# Pairing a minibinder with a strand of a universal stress protein

An exposed strand poses a mixed chemical problem. A binder must satisfy its backbone hydrogen bonds while accommodating the greasy and charged side chains around it, and any polar group taken out of water needs a new partner. Here the strand belonged to a nucleotide-binding universal stress protein of the UspA family, from Nocardioides.

Target sequence: MSVIVVGVDGSETAAQAASTAAGLASALGTSLHVVSAFPTGTPGPTDATGPTSRDTAEELALTTAGALRSAYPDLTVNSDAEPGKPAEALVNAAETAGATLIVIGNKRVQGVSRILGSVAVDVVRKAPCDVYIAHTTG

Starting binder: EISAEEAARRIVAALEPGEELVKKVYLDSEDQPSPPSLRFRVSPEEAPRLLERNGARILSREKRPGRPPFRDFAALVIER

Computed backbone of the complex, before any changes:
């Protein structure tokens, strides 16, 4: 069974990406692995979003996975917290799981722009697999 | 296992309007490793045609450096 990985950080953008990823996993007959990153070094004071500890990251991923299982009862959804910066955490999780797809959210800028945030650029460059970009306005 | 044509149909059907997939297509050699992906193993020339035939629009094609041990690849950004 193939695996799709999706990252969540507590934002509406990531929540929408997780819902999209669950729909894809259901349509493609894969399982879904929900990952939340937490920092391991000296955190940046103003650029950090999302969980600040392993326990908080685990809770976010678990809560998200539970919601997705409720929405998609036949879908196999797993969750985990991964240490590191968001892109590194997603890539590492995808490598470990042998994932065929990483789903990431990207907040749309000026409507139909294809401007990718720094996390999305890093994931596309480093990922061992295909990348689905869920563009959001939230 | 499903055919490359059927895989392309499913990939395009799963795209929501306004969303994008970056399909990684590794350049040309069968004697070097490629990573896991949504597999329908076609050449870099055939992959865009296959996806377009099944309803995708190719927004960009970029050659990107691979991470060892994987080769460089063409990143196809596609939408429905």
């Amino acid at each position: 069974m193939s695996v799709i990985v999706v990252g969540v950080d507590g934002s509406e953008t990531a929540a929408q990406a997780a819902s999209t990823a669950a729909g894809l996993a259901s349509a493609l007959g894969t399982s879904l692995h929900v990952v939340s990153a937490f920092p391991t070094g000296t955190p940046g004071p103003t650029d950090a979003t999302g969980p600040t500890s392993r326990d908080t990251a685990e809770e976010l991923a678990l809560t998200t996975a539970g919601a997705l299982r409720s929405a998609y009862p036949d879908l196999t959804v797993n969750s985990d917290a991964e240490p590191g910066k968001p892109a590194e955490a997603l890539v590492n999780a995808a490598e470990t799981a042998g994932a065929t797809l990483i789903v990431i959210g990207n907040k749309r800028v000026q409507g139909v722009s294809r401007i990718l945030g720094s996390v999305a650029v890093d994931v596309v460059r480093k990922a061992p697999c295909d990348v689905y970009i869920a563009h959001t306005t939230g | 296992e499903i055919s490359a044509e059927e895989a392309a149909r499913r990939i395009v059907a799963a795209l929501e309007p306004g969303e994008e997939l970056v399909k990684k297509v590794y350049l040309d050699s069968e004697d070097q490793p490629s990573p896991p992906s949504l597999r329908f193993r076609v050449s870099p020339e055939e992959a865009p045609r296959l996806l377009e035939r099944n309803g995708a629009r190719i927004l960009s094609r970029e050659k990107r450096p691979g991470r060892p041990p994987f080769r460089d690849f063409a990143a196809l950004v596609i939408e429905r």

All structures and effects on binding were computational calls based on modelled interfaces, and none was measured.

The binder had 80 residues, so higher residue numbers always refer to the target, and lower ones refer to the binder unless stated otherwise. In the starting model, Glu20 and Val22 in the binder's first strand paired backbone to backbone with the target's Ile133 and Val131. Salt bridges joined Glu20 to Arg114 and Lys23 to Asp130, while Leu15, Glu19 and Leu21 gathered around Tyr132. Each mutant was made from, and compared with, the best design so far, called the working design.

## 1. P35S

With P35S, the binder was predicted to grip the target about as tightly as the starting design. Pro35, in a loop, had rested on the target's Pro128. Serine only grazed it, and Leu38 lost its backbone hydrogen bond to Asp130. Neither contact seemed to matter much, and proline stayed.

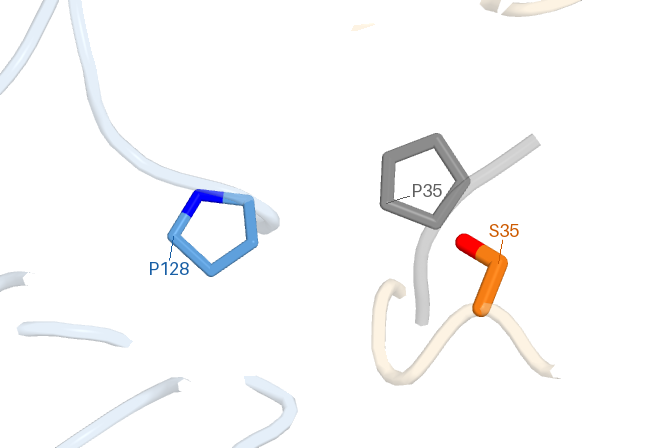
P35S beside the target's Pro128, with the old side chain in gray, the new one in orange and the target residue in blue. In every panel, a dashed line is a polar contact in that particular model; the text goes by what most predictions agree on, which may be fewer bonds.

## 2. E19K

For E19K, binding was expected to stay level with the working design. This loop residue gave up its hydrogen bond to Tyr132 but still lay against Tyr132 and Ala134, and lysine also reached His135, bonding to its backbone. Either charge appeared acceptable, and Glu19 was retained.

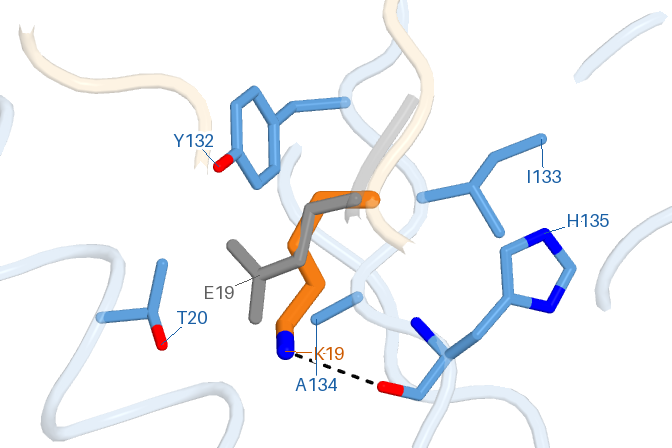
E19K with the target's Tyr132, Ala134 and His135.

## 3. P36R

Taking on P36R brought no predicted change in binding. The loop proline had skimmed Gly98, Ala99, Pro128 and Cys129, whereas arginine settled against Gly98 without finding a salt bridge. The swap was set aside.

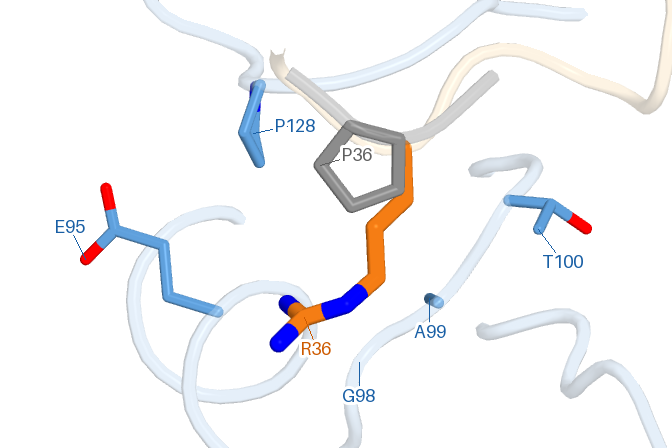
P36R near the target's Gly98, Ala99 and Pro128.

## 4. L21H

Per the model, L21H probably enhanced recognition of the target. Leucine, in the pairing strand, had leaned on Tyr132, while histidine lay against Asp130 and hydrogen-bonded to it. The Leu38 backbone bond to Asp130 was lost, but a polar side chain may have served that acidic residue better. His21 entered the working design.

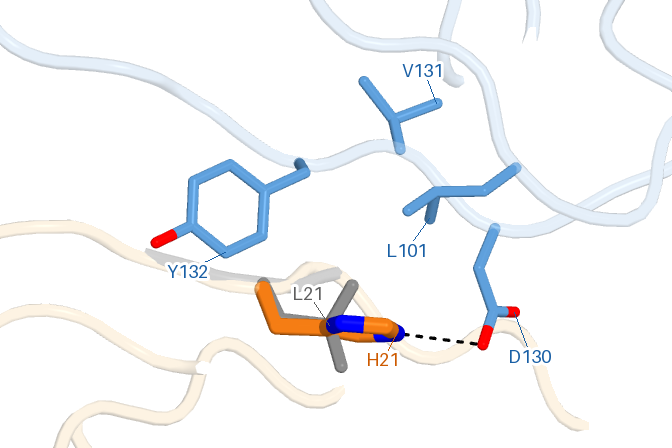
L21H with the target's Asp130 and Tyr132.

## 5. P35I

Versus the working design, P35I was predicted to be much the weaker binder. Proline had by now only brushed Pro128, yet the mutant could not be placed reliably on the target. Since serine had been tolerated earlier, isoleucine's branched bulk seemed a likelier cause than loss of the ring. Pro35 stayed.

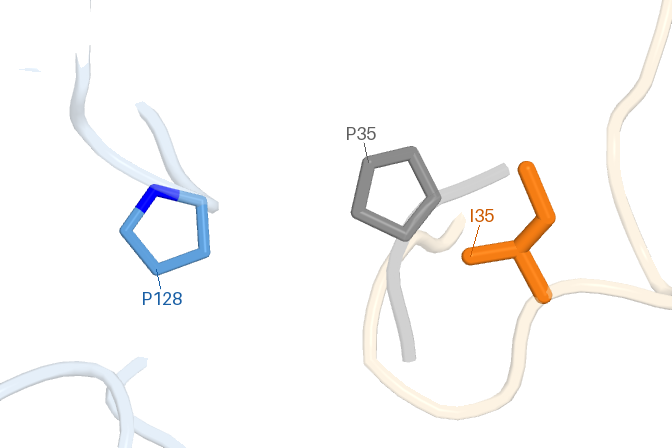
P35I laid onto the earlier design's pose, beside the target's Pro128.

## 6. K24F

Once K24F was made, the computed grip was far looser. Lys24, in the pairing strand, had hydrogen-bonded to the backbones of Val124 and Ala127, where a target helix gives way to a loop. A phenyl ring cannot donate such bonds, which may be why no dependable binding arrangement emerged. Lysine was kept.

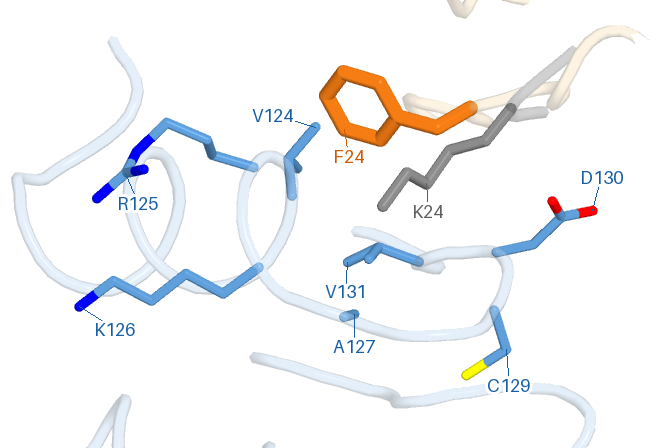
K24F laid onto the earlier design's pose, near the target's Val124, Ala127 and Asp130.

## 7. F70R

With F70R, binding was expected to increase. The loop phenylalanine had made no lasting contact. Arginine lay on Pro128, bonded to the Lys126 backbone and took over a salt bridge to Glu95 from the binder's Arg67. A polar residue probably suited this charged rim better, though the share owed to the new bonds was unclear. Arg70 was carried forward.

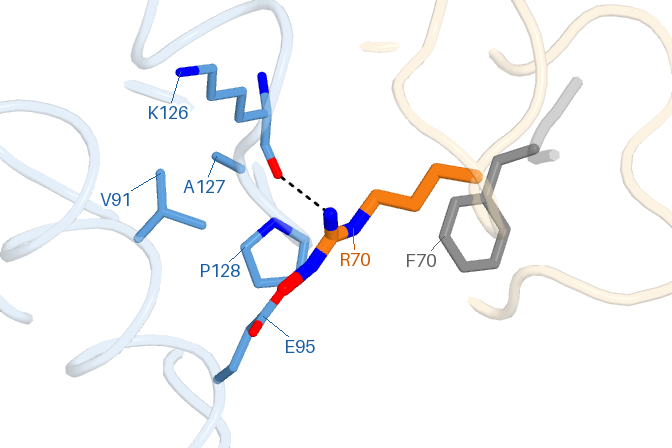
F70R with the target's Glu95, Lys126 and Pro128.

## 8. S37G

The modelled result of S37G was essentially no change in binding. Serine, in the third strand, had only just reached the target's Ser2 and Thr100, and glycine held no steady contact. Pro36 came to rest on the target's Ser2, while Arg57 approached the similarly charged Arg114. Ser37 remained.

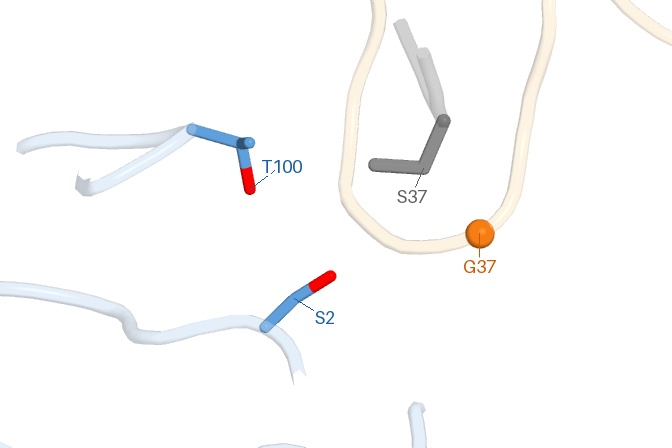
S37G near the target's Ser2 and Thr100.

## 9. K24R

According to the model, K24R probably impaired recognition severely. Arginine kept the bonds to Ala127 and Asp130, but exchanged the Val124 backbone for that of Cys129, against which it also rested. Its broader tip may have fitted poorly in this design, although the contacts hardly explained so large a loss. Lys24 stayed.

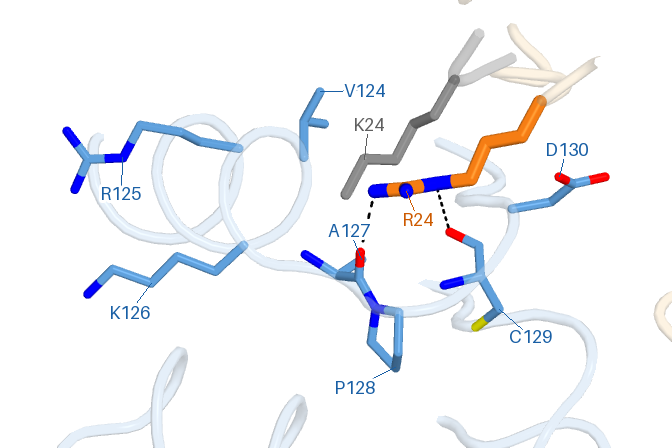
K24R with the target's Val124, Ala127, Cys129 and Asp130.

## 10. H21L

Against the working design, H21L was computed to be the weaker binder. Leucine returned to Tyr132, giving up the hydrogen bond to Asp130, and Val22 lost its packing against Val131. Arg67 regained its bridge to Glu95, apparently without compensating. The reversal supported keeping His21.

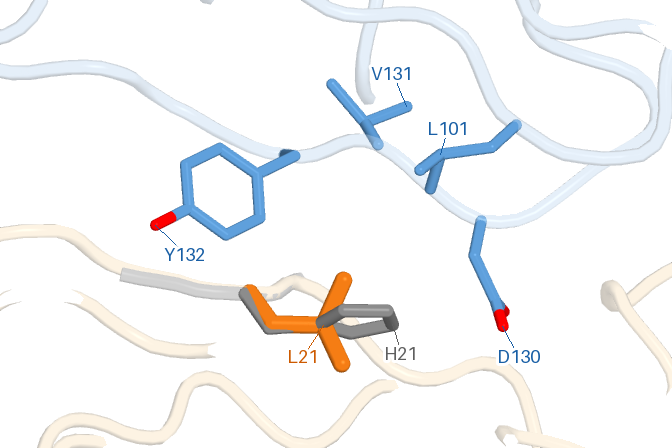
H21L with the target's Asp130, Val131 and Tyr132.

## 11. K24V, S37H and P65D

With K24V, S37H and P65D together, the binder was predicted to hold far more loosely. It also sat differently. The binder's Val24 lay against Val124 and Val131 and paired with the Val131 backbone, in place of lysine's hydrogen bonds. Neither His37 nor the loop residue Asp65 engaged the target steadily. No single swap could be blamed, and none was kept.

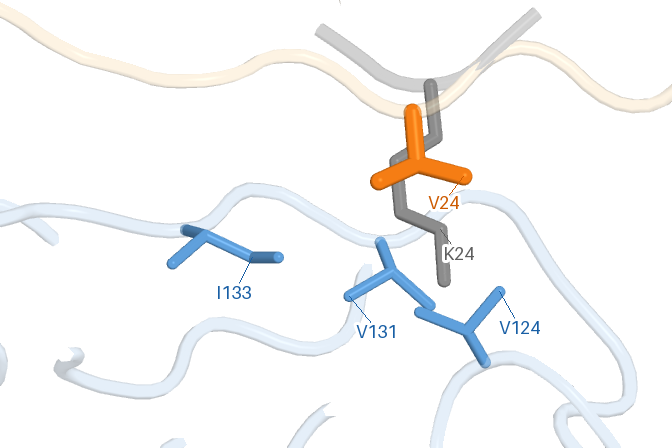
K24V near the target's Val124, Val131 and Ile133, with the old binder laid onto the new pose.

## 12. A14M, P36S and S37G

For the mutant combining A14M, P36S and S37G, binding was expected to rise greatly. Ala14, in the first helix, had touched the target's Leu28. The longer methionine reached the target's Leu24 and Tyr132, a plausible hydrophobic seat, and its backbone bonded to Tyr132. Ser36 lay on the target's Leu28 and made a backbone bond to the target's Ser2, where proline had held no stable contact.

Gly37 stayed at the fringe, while Pro35 exchanged its packing on Thr100 for a backbone hydrogen bond. S37G alone had been neutral, but the gain could not be assigned to any one swap. All three joined the working design.

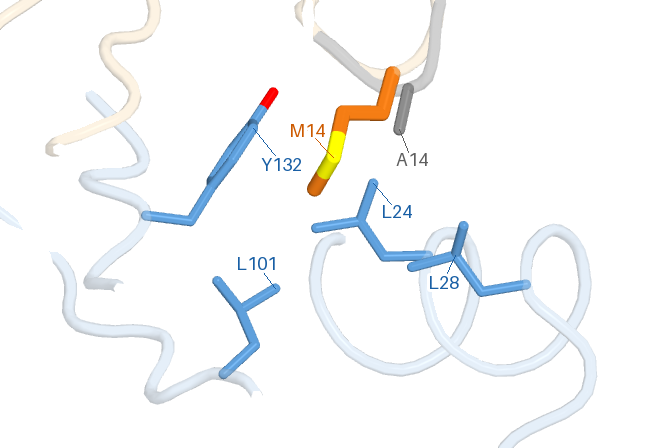
A14M with the target's Leu24, Leu28, Leu101 and Tyr132.

## 13. V22L, L59Y and R70K

Taking on V22L, L59Y and R70K gave a large predicted loss of binding. Val22 had nestled against Val124 and Val131, Leu59 in the fourth strand had leaned on Arg114, and Arg70 had held Glu95 and the Lys126 backbone. The mutant had no trustworthy placement. Crowding of the paired strand by leucine was one possibility, but the swaps were not separated, and all were dropped.

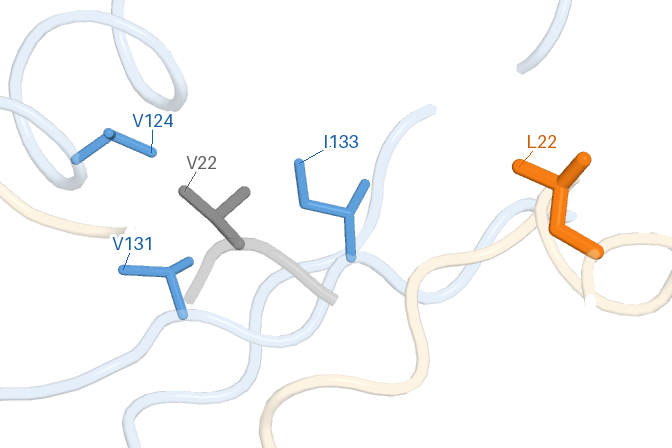
V22L laid onto the earlier design's pose, with the target's Val124, Val131 and Ile133.

## 14. G37H

Per the model, G37H probably weakened recognition sharply. Glycine had skirted the target's Ser2 and Thr100, and histidine found no steady partner. Pro35 lost its contact with Leu101 and its bond to Thr100, now merely resting on the latter, and Val22 no longer packed against Val131. The larger side chain may have displaced the neighbouring loop, so Gly37 stayed.

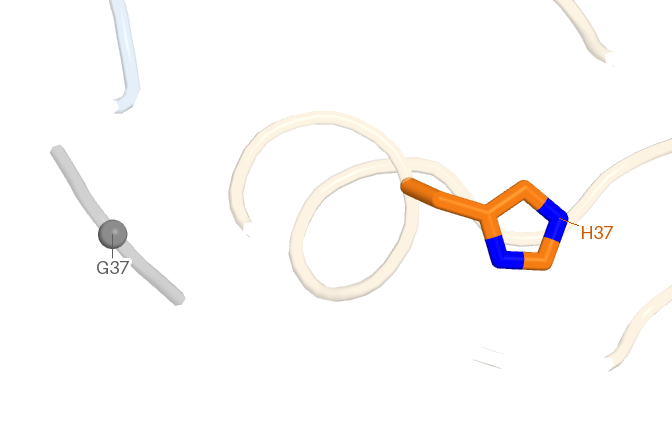
G37H with the old binder laid onto the new pose and no target residue near enough to draw.

## 15. K24R

Versus the current working design, K24R was predicted to be the stronger binder. Arginine again lost the Val124 bond and kept those to Ala127 and Asp130, but now lay along Pro128, Cys129 and Asp130. Met14 also gained contact with the target's Leu28. Only positions 14, 36 and 37 had changed since this swap fared so poorly, so together they perhaps seated the binder in a way that accommodated arginine. Arg24 was adopted.

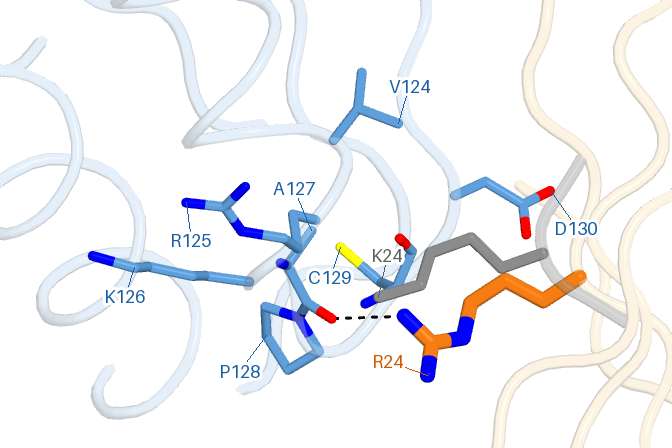
K24R with the target's Ala127, Pro128, Cys129 and Asp130.

## 16. P35L

Once P35L was made, the modelled grip loosened. Leucine kept proline's contacts with Thr100 and Leu101 and added the target's Leu28 and Asp130, while Gly37 gained a backbone bond to the target's Ser2. However, Met14 and Ser36 both lost the target's Leu28, suggesting that the added bulk displaced useful neighbours. Proline was retained.

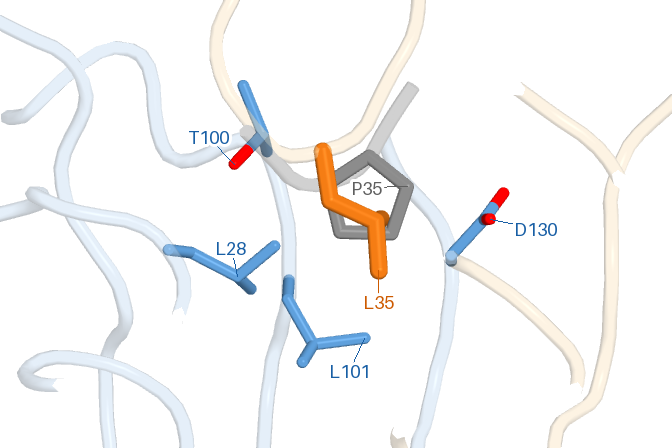
P35L among the target's Leu28, Thr100, Leu101 and Asp130.

## 17. V22G, R24Y and P35L

With V22G, R24Y and P35L, binding was expected to fall steeply, and the model found no convincing complex. Glycine removed the side chain that had met Val124 and Val131, and tyrosine put a rigid ring where arginine had followed the target's loop. P35L was already unfavourable alone, but the shares of the other two were unresolved. None was carried forward.

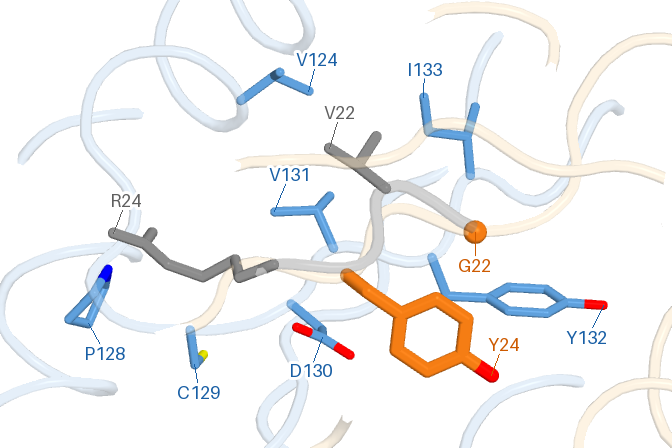
R24Y and V22G laid onto the earlier design's pose, near the target's Val124, Pro128, Asp130 and Val131.

## 18. R70E

Taking on R70E left predicted binding about the same. Glutamate lost the Glu95 salt bridge and the Lys126 bond and only brushed Pro128, while Arg64 gained a bond to the Arg125 backbone. Either that compensated or Arg70's bonds mattered little in this design. Arg70 stayed.

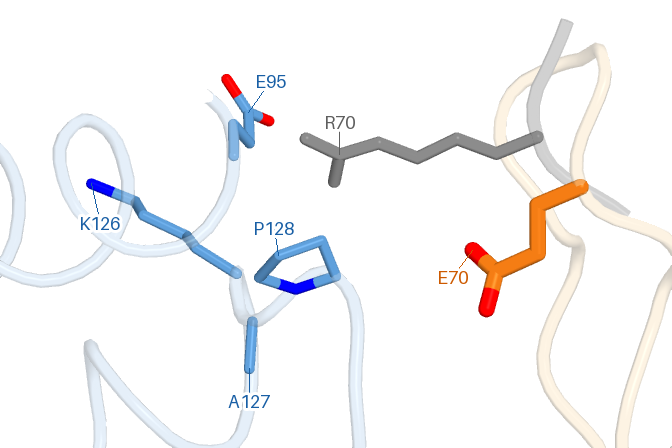
R70E near the target's Glu95, Lys126 and Pro128.

## The best design and what the target wants

The best design was mutant 15, which carried A14M, L21H, K24R, P36S, S37G and F70R. It was predicted to bind far better than the start, with a confidently modelled interface.

Final sequence: EISAEEAARRIVAMLEPGEEHVKRVYLDSEDQPSPSGLRFRVSPEEAPRLLERNGARILSREKRPGRPPRRDFAALVIER

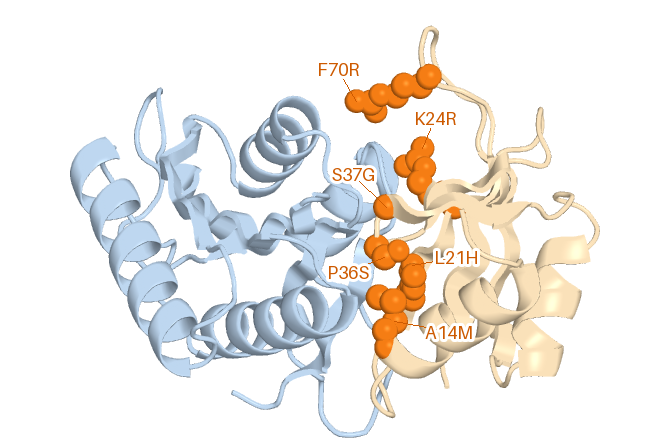
The final complex, with the target in pale blue, the binder in pale orange and the side chains that differ from the start as orange spheres.

The predictions favoured a binder strand paired with the target's Val131 and Ile133, carrying valine at 22 and complementary charges at Glu20 and Lys23, although those three positions were never varied alone. Position 21 did better with histidine bonding to Asp130 than with leucine. Position 24 wanted a long, positive hydrogen-bond donor for the backbone around Ala127, with the choice of lysine or arginine depending on the rest of the binder.

Beside the strand, the models favoured Met14, Ser36 and Gly37 as a set, with a compact proline at 35. Either charge was tolerated at 19 and 70. The predictions argued against bulky aliphatic residues at 35, histidine at 37 and aromatic rings at 24 and, less certainly, against valine at 24 or any change of size at 22.